# Varying a minibinder against holo-[acyl-carrier-protein] synthase

The target was holo-[acyl-carrier-protein] synthase from Actinomycetes.

Target sequence: MLGIDFISVRRIERLCGREWYRRFWFTDAELERLRAMPDPGESCAAAVAMKEAVMKASGRGFRQGVRPTMVTLDWSTSGSPRASLGGRRFAITATHSDGYALAAALDLGGAR

Starting binder: QKSLAESLKKNIDKFYKSAKKSLGVELDSSTVKKLKKAVEKIIKEFPDPEEALLAIAKLIMEFFEKALEKQ

Modelled complex:
Amino acid sequence: MLGIDFISVRRIERLCGREWYRRFWFTDAELERLRAMPDPGESCAAAVAMKEAVMKASGRGFRQGVRPTMVTLDWSTSGSPRASLGGRRFAITATHSDGYALAAALDLGGAR
Amino acid sequence: QKSLAESLKKNIDKFYKSAKKSLGVELDSSTVKKLKKAVEKIIKEFPDPEEALLAIAKLIMEFFEKALEKQ
């Protein structure tokens, strides 16, 4: 139901500098959005943390066949941020300060 | 120089406000204070920062799960 991830921004930002890492975690559309952000490296780290939080909230991770690109992030500015995985929707958030990021995902339950 | 504990506690202050806004989950101030005190203990218990972050994330999850049960 709830997933939390607390990460080092610098460590993930360094990995996000690698093409194989970016392609493992993100779709082309997501990468395009990240490049347009004021701090693309920090935004990449926050996005990784949010995807990890979603997988934790779902109870499904890499061992259950989840690939990070199956987690879709919606950074819409018109409402609260959302994510989806396997037909489930999640409320998400991430905050960062002093080189650390804290992300959360909450399963919103089935659509009605 | 800012310690790991100070950085993580600052993150927690920003996070619980964001969680209220974005997730609709609220922790009261006394619970946030308990969480920040526990951060100090966890950092001492886990000298490896990556292990400390994992332990703190688990603790935050437990506190938020309890708050959800009350809502």

All structures and changes in binding described here were computed, and none was checked by experiment.

## 1. Asn11Ser, Lys14Pro and Ser18Ala

With Asn11Ser, Lys14Pro and Ser18Ala, the binder was predicted to associate far less readily than the reference (the best design so far, here the starting one). It could not be placed reliably on the target. All three helix 1 residues had made hydrogen bonds: Asn11 to the backbone of target Ser97 and Tyr100, Lys14 to that of target His96, and Ser18 to target Thr93. Proline may also have disrupted the helix.

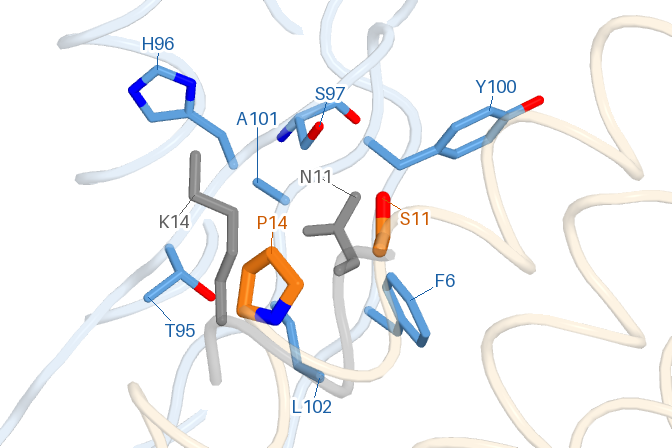
Asn11Ser and Lys14Pro overlaid on the reference pose near target Thr95, His96, Ser97 and Tyr100, with old side chains gray, new ones orange and target residues blue. These views use one predicted model apiece and draw its polar contacts as dashes; the text goes by what most predictions agree on, which may be fewer bonds.

## 2. Leu8Met, Lys21Arg and Leu68Phe

Leu8Met, Lys21Arg and Leu68Phe seemed to leave predicted affinity much lower, with no dependable binding mode. Binder Leu8 had rested against target Phe6 and Tyr100, and Leu68 against target Leu106, while Lys21 only grazed target Ser80. The substitutions preserved hydrophobicity or charge, so shape may have mattered.

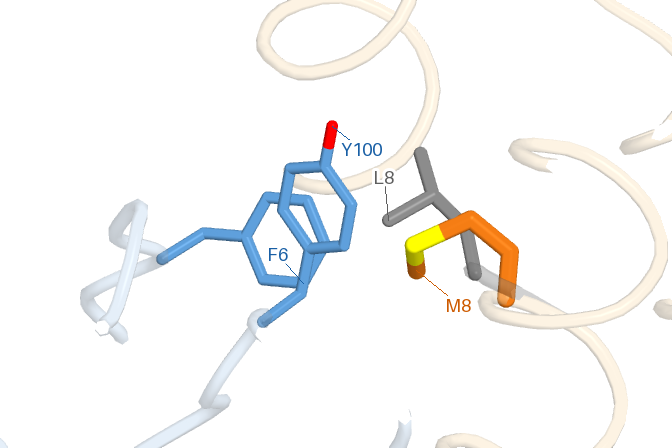
Leu8Met beside target Phe6 and Tyr100.

## 3. Leu4Val, Phe15Gln and Ile60Phe

Leu4Val, Phe15Gln and Ile60Phe rendered the binder far less potent in the prediction, and its placement became uncertain. Binder Phe15 had covered target Ile4, Leu102, Ala103 and Ala104, a nonpolar patch ill suited to glutamine. Binder Ile60 had met target Ile4, Phe6 and Leu102, and Leu4 had touched target Tyr100, so blame could not be apportioned.

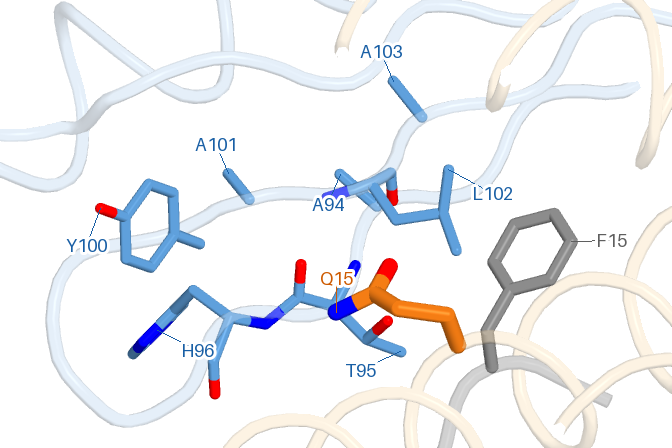
Phe15Gln overlaid on the reference pose near target Thr95, Leu102 and Ala103.

## 4. Ala5Leu

Versus the reference, the Ala5Leu variant was predicted to be much the weaker binder, and no trustworthy complex emerged. Binder Ala5, in helix 1, had made no consistent contact with the target, so the contacts did not explain this result.

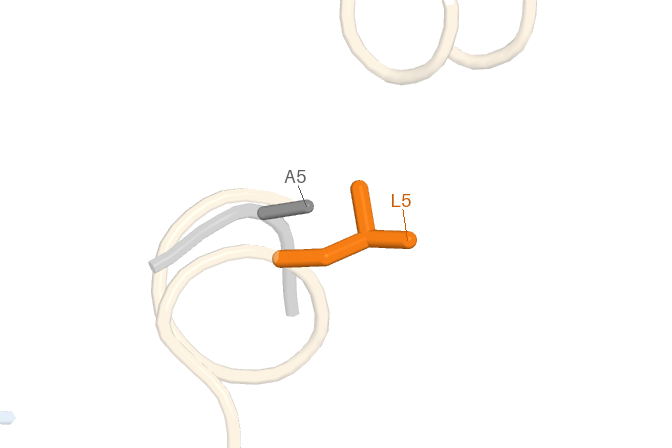
Ala5Leu, with no target residue near enough to draw.

## 5. Ala19Glu

The Ala19Glu variant was expected to associate far less readily than the reference, and its orientation was unresolved. Binder Ala19, in helix 1, had just brushed target Thr93. A longer, charged side chain may have been hard to accommodate so close to the target's strand.

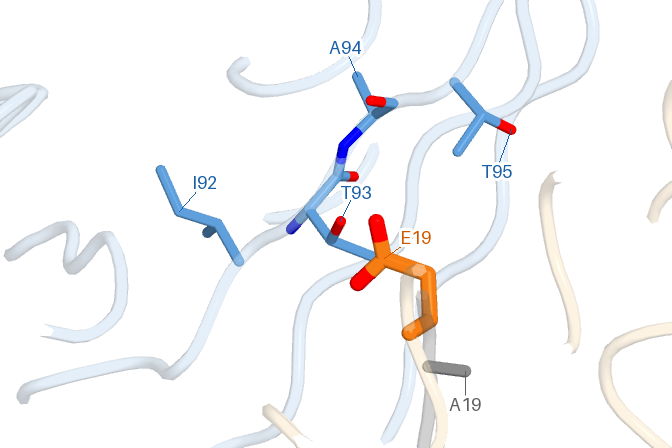
Ala19Glu overlaid on the reference pose near target Ile92, Thr93, Ala94 and Thr95.

## 6. Ser18Gly, Ser22Glu and Leu53Tyr

Ser18Gly, Ser22Glu and Leu53Tyr appeared to lower computed affinity. Binder Gly18 lost serine's hydrogen bond to target Thr93, while Glu22 kept its contact with that threonine, reached target Pro81 and hydrogen-bonded to target Ser80. In helix 3, binder Tyr53 gained a hydrogen bond to target Tyr100 but left target Ile7. The new bonds evidently did not offset the losses, which included binder Lys2's salt bridge to target Asp98.

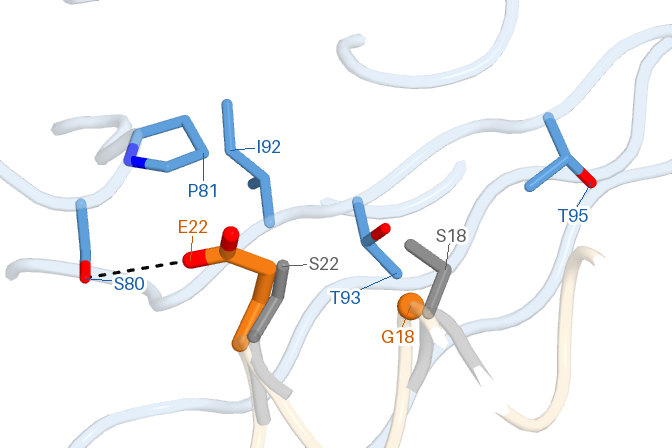
Ser22Glu and Ser18Gly beside target Ser80, Pro81 and Thr93.

## 7. Val25Ile

Val25Ile rendered the binder more potent in the prediction. In the loop after helix 1, valine had grazed target Leu106, and isoleucine lightly touched target Leu2 as well. The extra carbon may have filled this hydrophobic edge better, although contact was marginal, and binder Lys2 and Leu68 loosened against target Asp98 and Leu106, respectively. This variant became the reference.

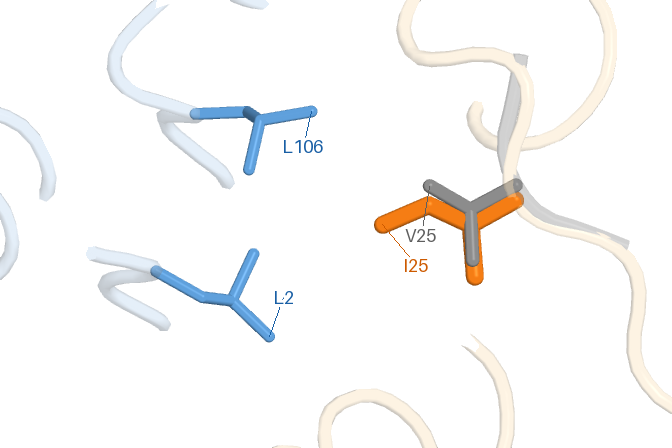
Val25Ile beside target Leu2 and Leu106.

## 8. Leu8Lys, Lys10Glu and Glu65Ile

Against the new reference, the Leu8Lys, Lys10Glu and Glu65Ile variant was modelled as a far weaker binder with no reliable placement. Binder Lys10 had formed a salt bridge with target Asp98, which glutamate would tend to repel. Binder Lys8 brought charge to a position that had faced target Phe6 and Tyr100, while Glu65 had only skimmed target Leu2.

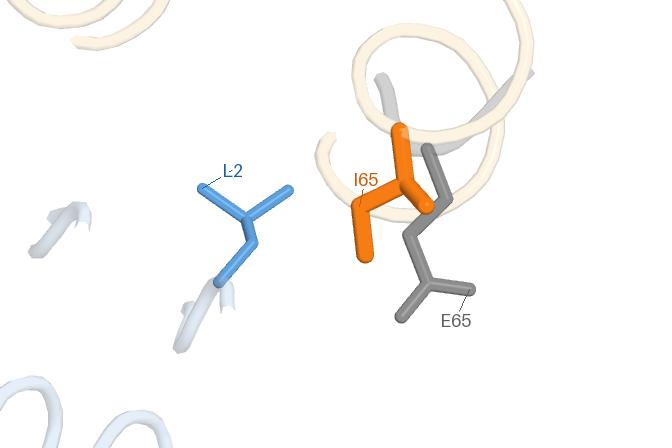
Glu65Ile overlaid on the reference pose near target Leu2.

## 9. Ala57Tyr

The Ala57Tyr variant was predicted to associate far less readily than the reference. In helix 3, alanine had lightly touched target Ile4 and Phe6, whereas tyrosine pressed against target Ile4 and Lys56. Binder Asn11 lost its contacts with target Phe6 and Tyr100 and its bond to the target's Ser97 backbone. Although new hydrogen bonds formed along helix 1, the bulky ring apparently disturbed the overall fit.

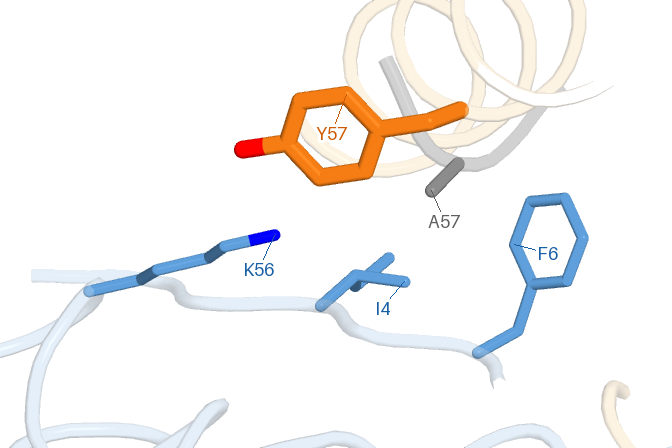
Ala57Tyr among target Ile4, Phe6 and Lys56.

## 10. Leu8Ile, Asn11Tyr and Leu53Phe

Leu8Ile, Asn11Tyr and Leu53Phe left predicted affinity much lower. Binder Ile8 disengaged from target Phe6 and Tyr100, and Phe53 lost target Ile7. Binder Tyr11 bonded to the backbone of target Thr95 and Leu102 instead of Ser97. The salt bridge between binder Lys10 and target Asp98 also vanished, suggesting that the start of helix 1 had shifted away.

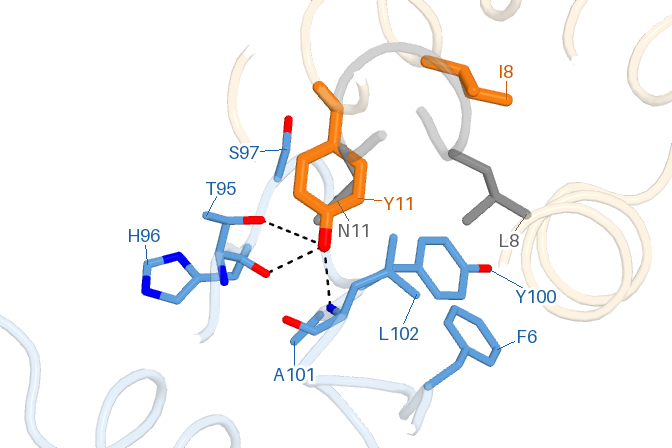
Asn11Tyr and Leu8Ile near target Phe6, Thr95, Ser97, Tyr100 and Leu102.

## 11. Leu4Asp, Ser7Trp and Leu8Met

Leu4Asp, Ser7Trp and Leu8Met made the modelled binder less potent. Binder Asp4 and Met8 both lost target Tyr100, against which the two leucines had lain. Binder Trp7 touched that ring and hydrogen-bonded to target Ser97, but left target Asp98, as did binder Lys10. One large aromatic residue seemed a poor exchange for the leucine contacts and salt bridge.

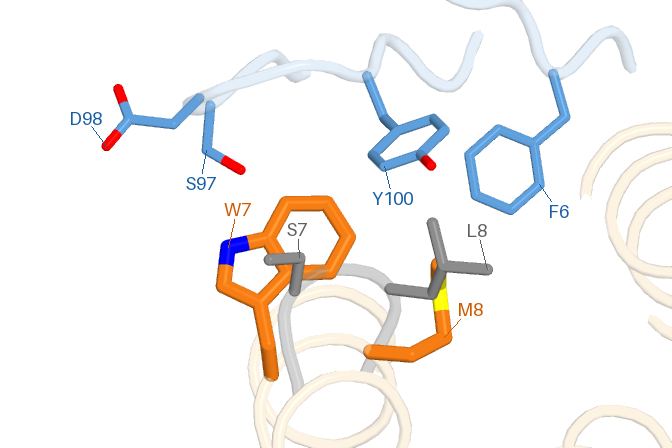
Ser7Trp and Leu8Met beside target Phe6, Ser97, Asp98 and Tyr100.

## 12. Ser18Gly, Ala19Lys and Leu53Phe

Versus the reference, the Ser18Gly, Ala19Lys and Leu53Phe variant was predicted to be far weaker, without a credible binding mode. Glycine removed the hydroxyl that had bonded to target Thr93, and lysine, like glutamate earlier, put a long, charged side chain next door. Phenylalanine added bulk where leucine had fitted against target Phe6, Ile7 and Tyr100. Any of these could have contributed.

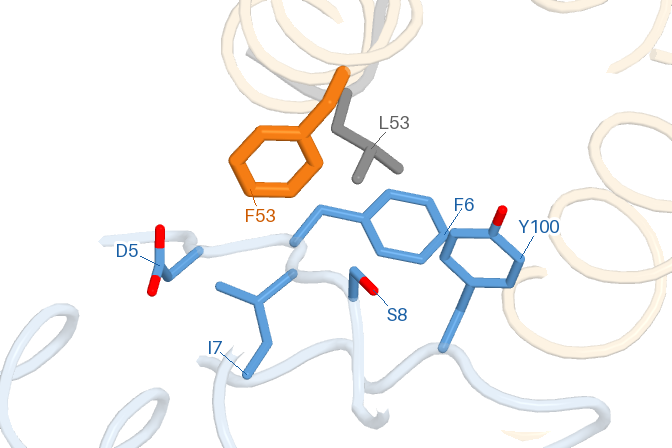
Leu53Phe overlaid on the reference pose near target Phe6, Ile7 and Tyr100.

## 13. Ser18Ala, Ala55Lys and Glu69Ala

With Ser18Ala, Ala55Lys and Glu69Ala, the binder was computed to associate far less readily. Binder Ala18 still touched target Thr93 but could not hydrogen-bond to it, and binder Lys10's salt bridge disappeared. Binder positions 55 and 69, in helix 3, made no lasting target contact before or after. The missing hydroxyl was therefore a plausible cause, though effects on the binder's fold remained possible.

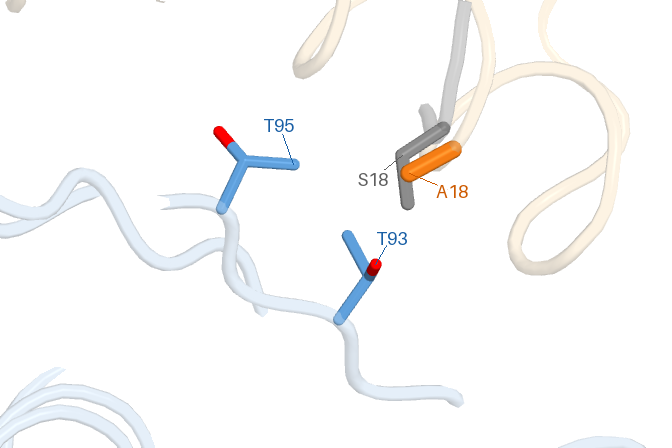
Ser18Ala beside target Thr93 and Thr95.

## 14. Leu23Ala, Leu53Phe and Ala57Leu

Leu23Ala, Leu53Phe and Ala57Leu appeared to reduce predicted affinity sharply, leaving the complex poorly defined. Binder Leu23, near the end of helix 1, had spanned target Ala91, Ile92, Thr93 and Leu106, more than alanine could be expected to cover. The other substitutions enlarged side chains near target Phe6, where tyrosine at binder position 57 had already fared badly.

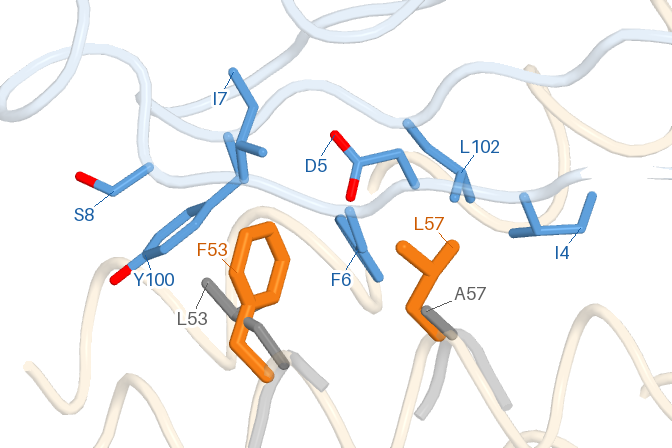
Leu53Phe and Ala57Leu overlaid on the reference pose near target Ile4, Phe6, Ile7 and Tyr100.

## 15. Leu23Ala, Glu50Val and Leu68Ile

Leu23Ala, Glu50Val and Leu68Ile rendered the binder far less potent in the model, again without a settled position. Besides trimming binder Leu23, the variant removed the charge that had paired binder Glu50 with target Arg11. Binder Leu68 had only grazed target Leu106, making the first two substitutions the likelier causes.

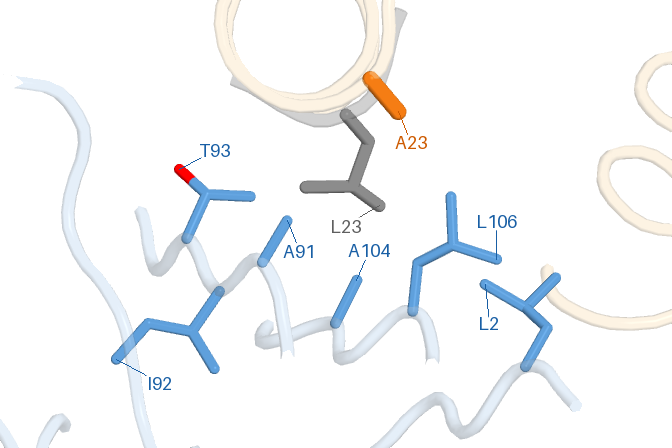
Leu23Ala overlaid on the reference pose near target Ala91, Ile92, Thr93 and Leu106.

## 16. Ser7Ala, Ser22Asn and Met61His

Versus the reference, the Ser7Ala, Ser22Asn and Met61His variant was predicted to be the stronger binder. Binder Ala7 retained serine's contacts with target Asp98 and Tyr100. Binder Asn22 added a hydrogen bond to target Thr93 and reached target Pro81. In helix 3, binder His61 kept methionine's contacts with target Leu2 and Ile4 while bonding to the Leu2 backbone.

Binder Asn11 also gained a bond to target Thr95, though binder Lys14 lost its bond to target His96. Adding hydrogen bonds while keeping most of the packing may explain the gain, but no single substitution could be credited. All three were carried into the new reference.

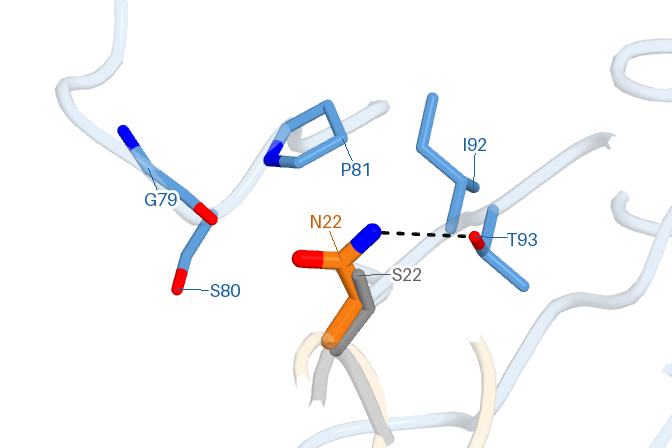
Ser22Asn beside target Ser80, Pro81 and Thr93.

## 17. Lys36Val, Phe46Asn and Leu53Lys

The Lys36Val, Phe46Asn and Leu53Lys variant was predicted to associate about as readily as the reference, which was retained. Binder positions 36, in helix 2, and 46, in a loop, stayed clear of the target. Binder Lys53 lost target Ile7 but still lay against target Phe6 and Tyr100, presumably through its hydrocarbon stem. Leucine was thus apparently not essential there.

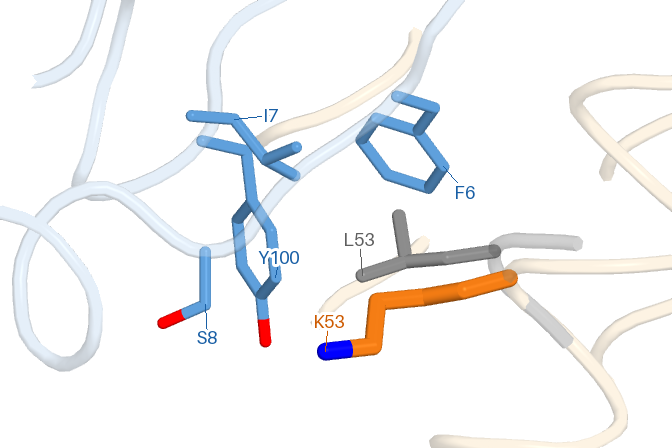
Leu53Lys beside target Phe6, Ile7 and Tyr100.

## 18. Ala5Leu, Ser29Pro and Phe46Asn

Ala5Leu, Ser29Pro and Phe46Asn seemed to leave computed affinity lower. None of these positions, including 29 in helix 2, engaged the target before or after, although binder Asn11 lost its bond to target Thr95 and its contact with target His96. Ala5Leu had been unfavorable alone, but the contacts offered no direct explanation.

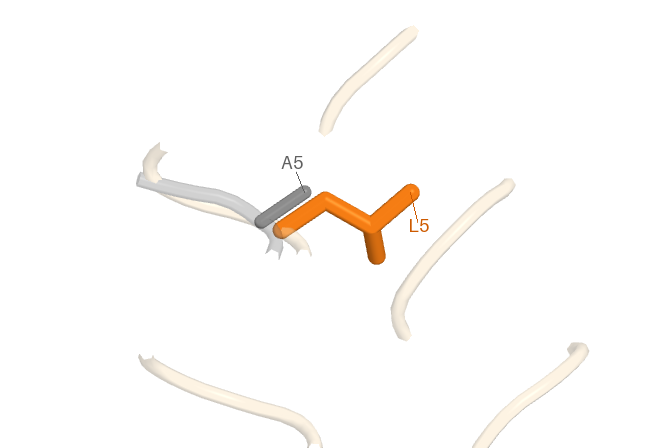
Ala5Leu, with no target residue within drawing range.

## 19. Glu26Ser

Glu26Ser rendered the binder neither more nor less potent, to a first approximation, in the prediction. Neither side chain at this loop position made sustained contact with the target, consistent with a dispensable charge. The reference was kept.

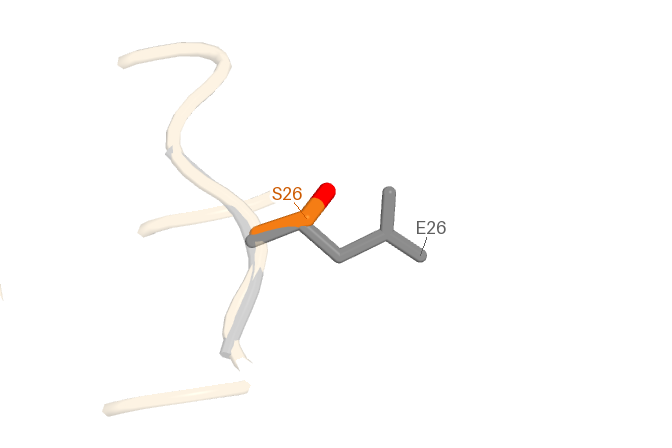
Glu26Ser, with no target residue close enough to show.

## What the target wants from a binder

The best design was variant 16, carrying Ser7Ala, Ser22Asn, Val25Ile and Met61His. It was predicted to bind far better than the starting design, with a confidently modelled interface.

Final binder: QKSLAEALKKNIDKFYKSAKKNLGIELDSSTVKKLKKAVEKIIKEFPDPEEALLAIAKLIHEFFEKALEKQ

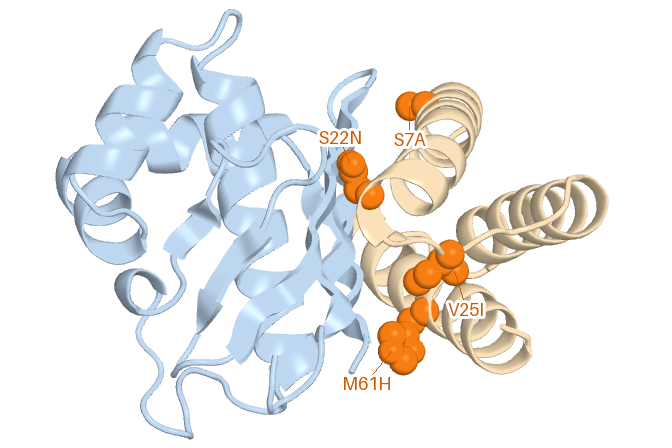
The whole final complex, with the target pale blue, the binder pale orange and side chains differing from the start as orange spheres.

The predictions favor hydrophobic side chains from helices 1 and 3 laid across the target's strands. Binder Leu4 and Leu8 meet target Tyr100, Phe15 and Ile60 cover target Ile4 and Leu102, and Leu23 spans target Ala91 to Thr93 and Leu106. Binder Leu8, Leu53, Ile56 and Ile60 surround target Phe6, while Ile25 suits the edge near target Leu2.

They also favor well-placed polar groups on the binder: Asn11 for target Thr95 and the backbone of Ser97 and Tyr100, Ser18 and Asn22 for target Thr93, and His61 for the target's Leu2 backbone. Binder Lys10 and Glu50 complement target Asp98 and Arg11, respectively.

The predictions argue for keeping alanine at binder positions 5, 19 and 57, where larger residues fared poorly even alone. They discourage aromatic rings at binder position 53, shortening Leu23, removing the Ser18 hydroxyl and breaking the salt bridges, though that evidence came only from combined substitutions. New contacts were a poor bargain when they came at the cost of the established fit.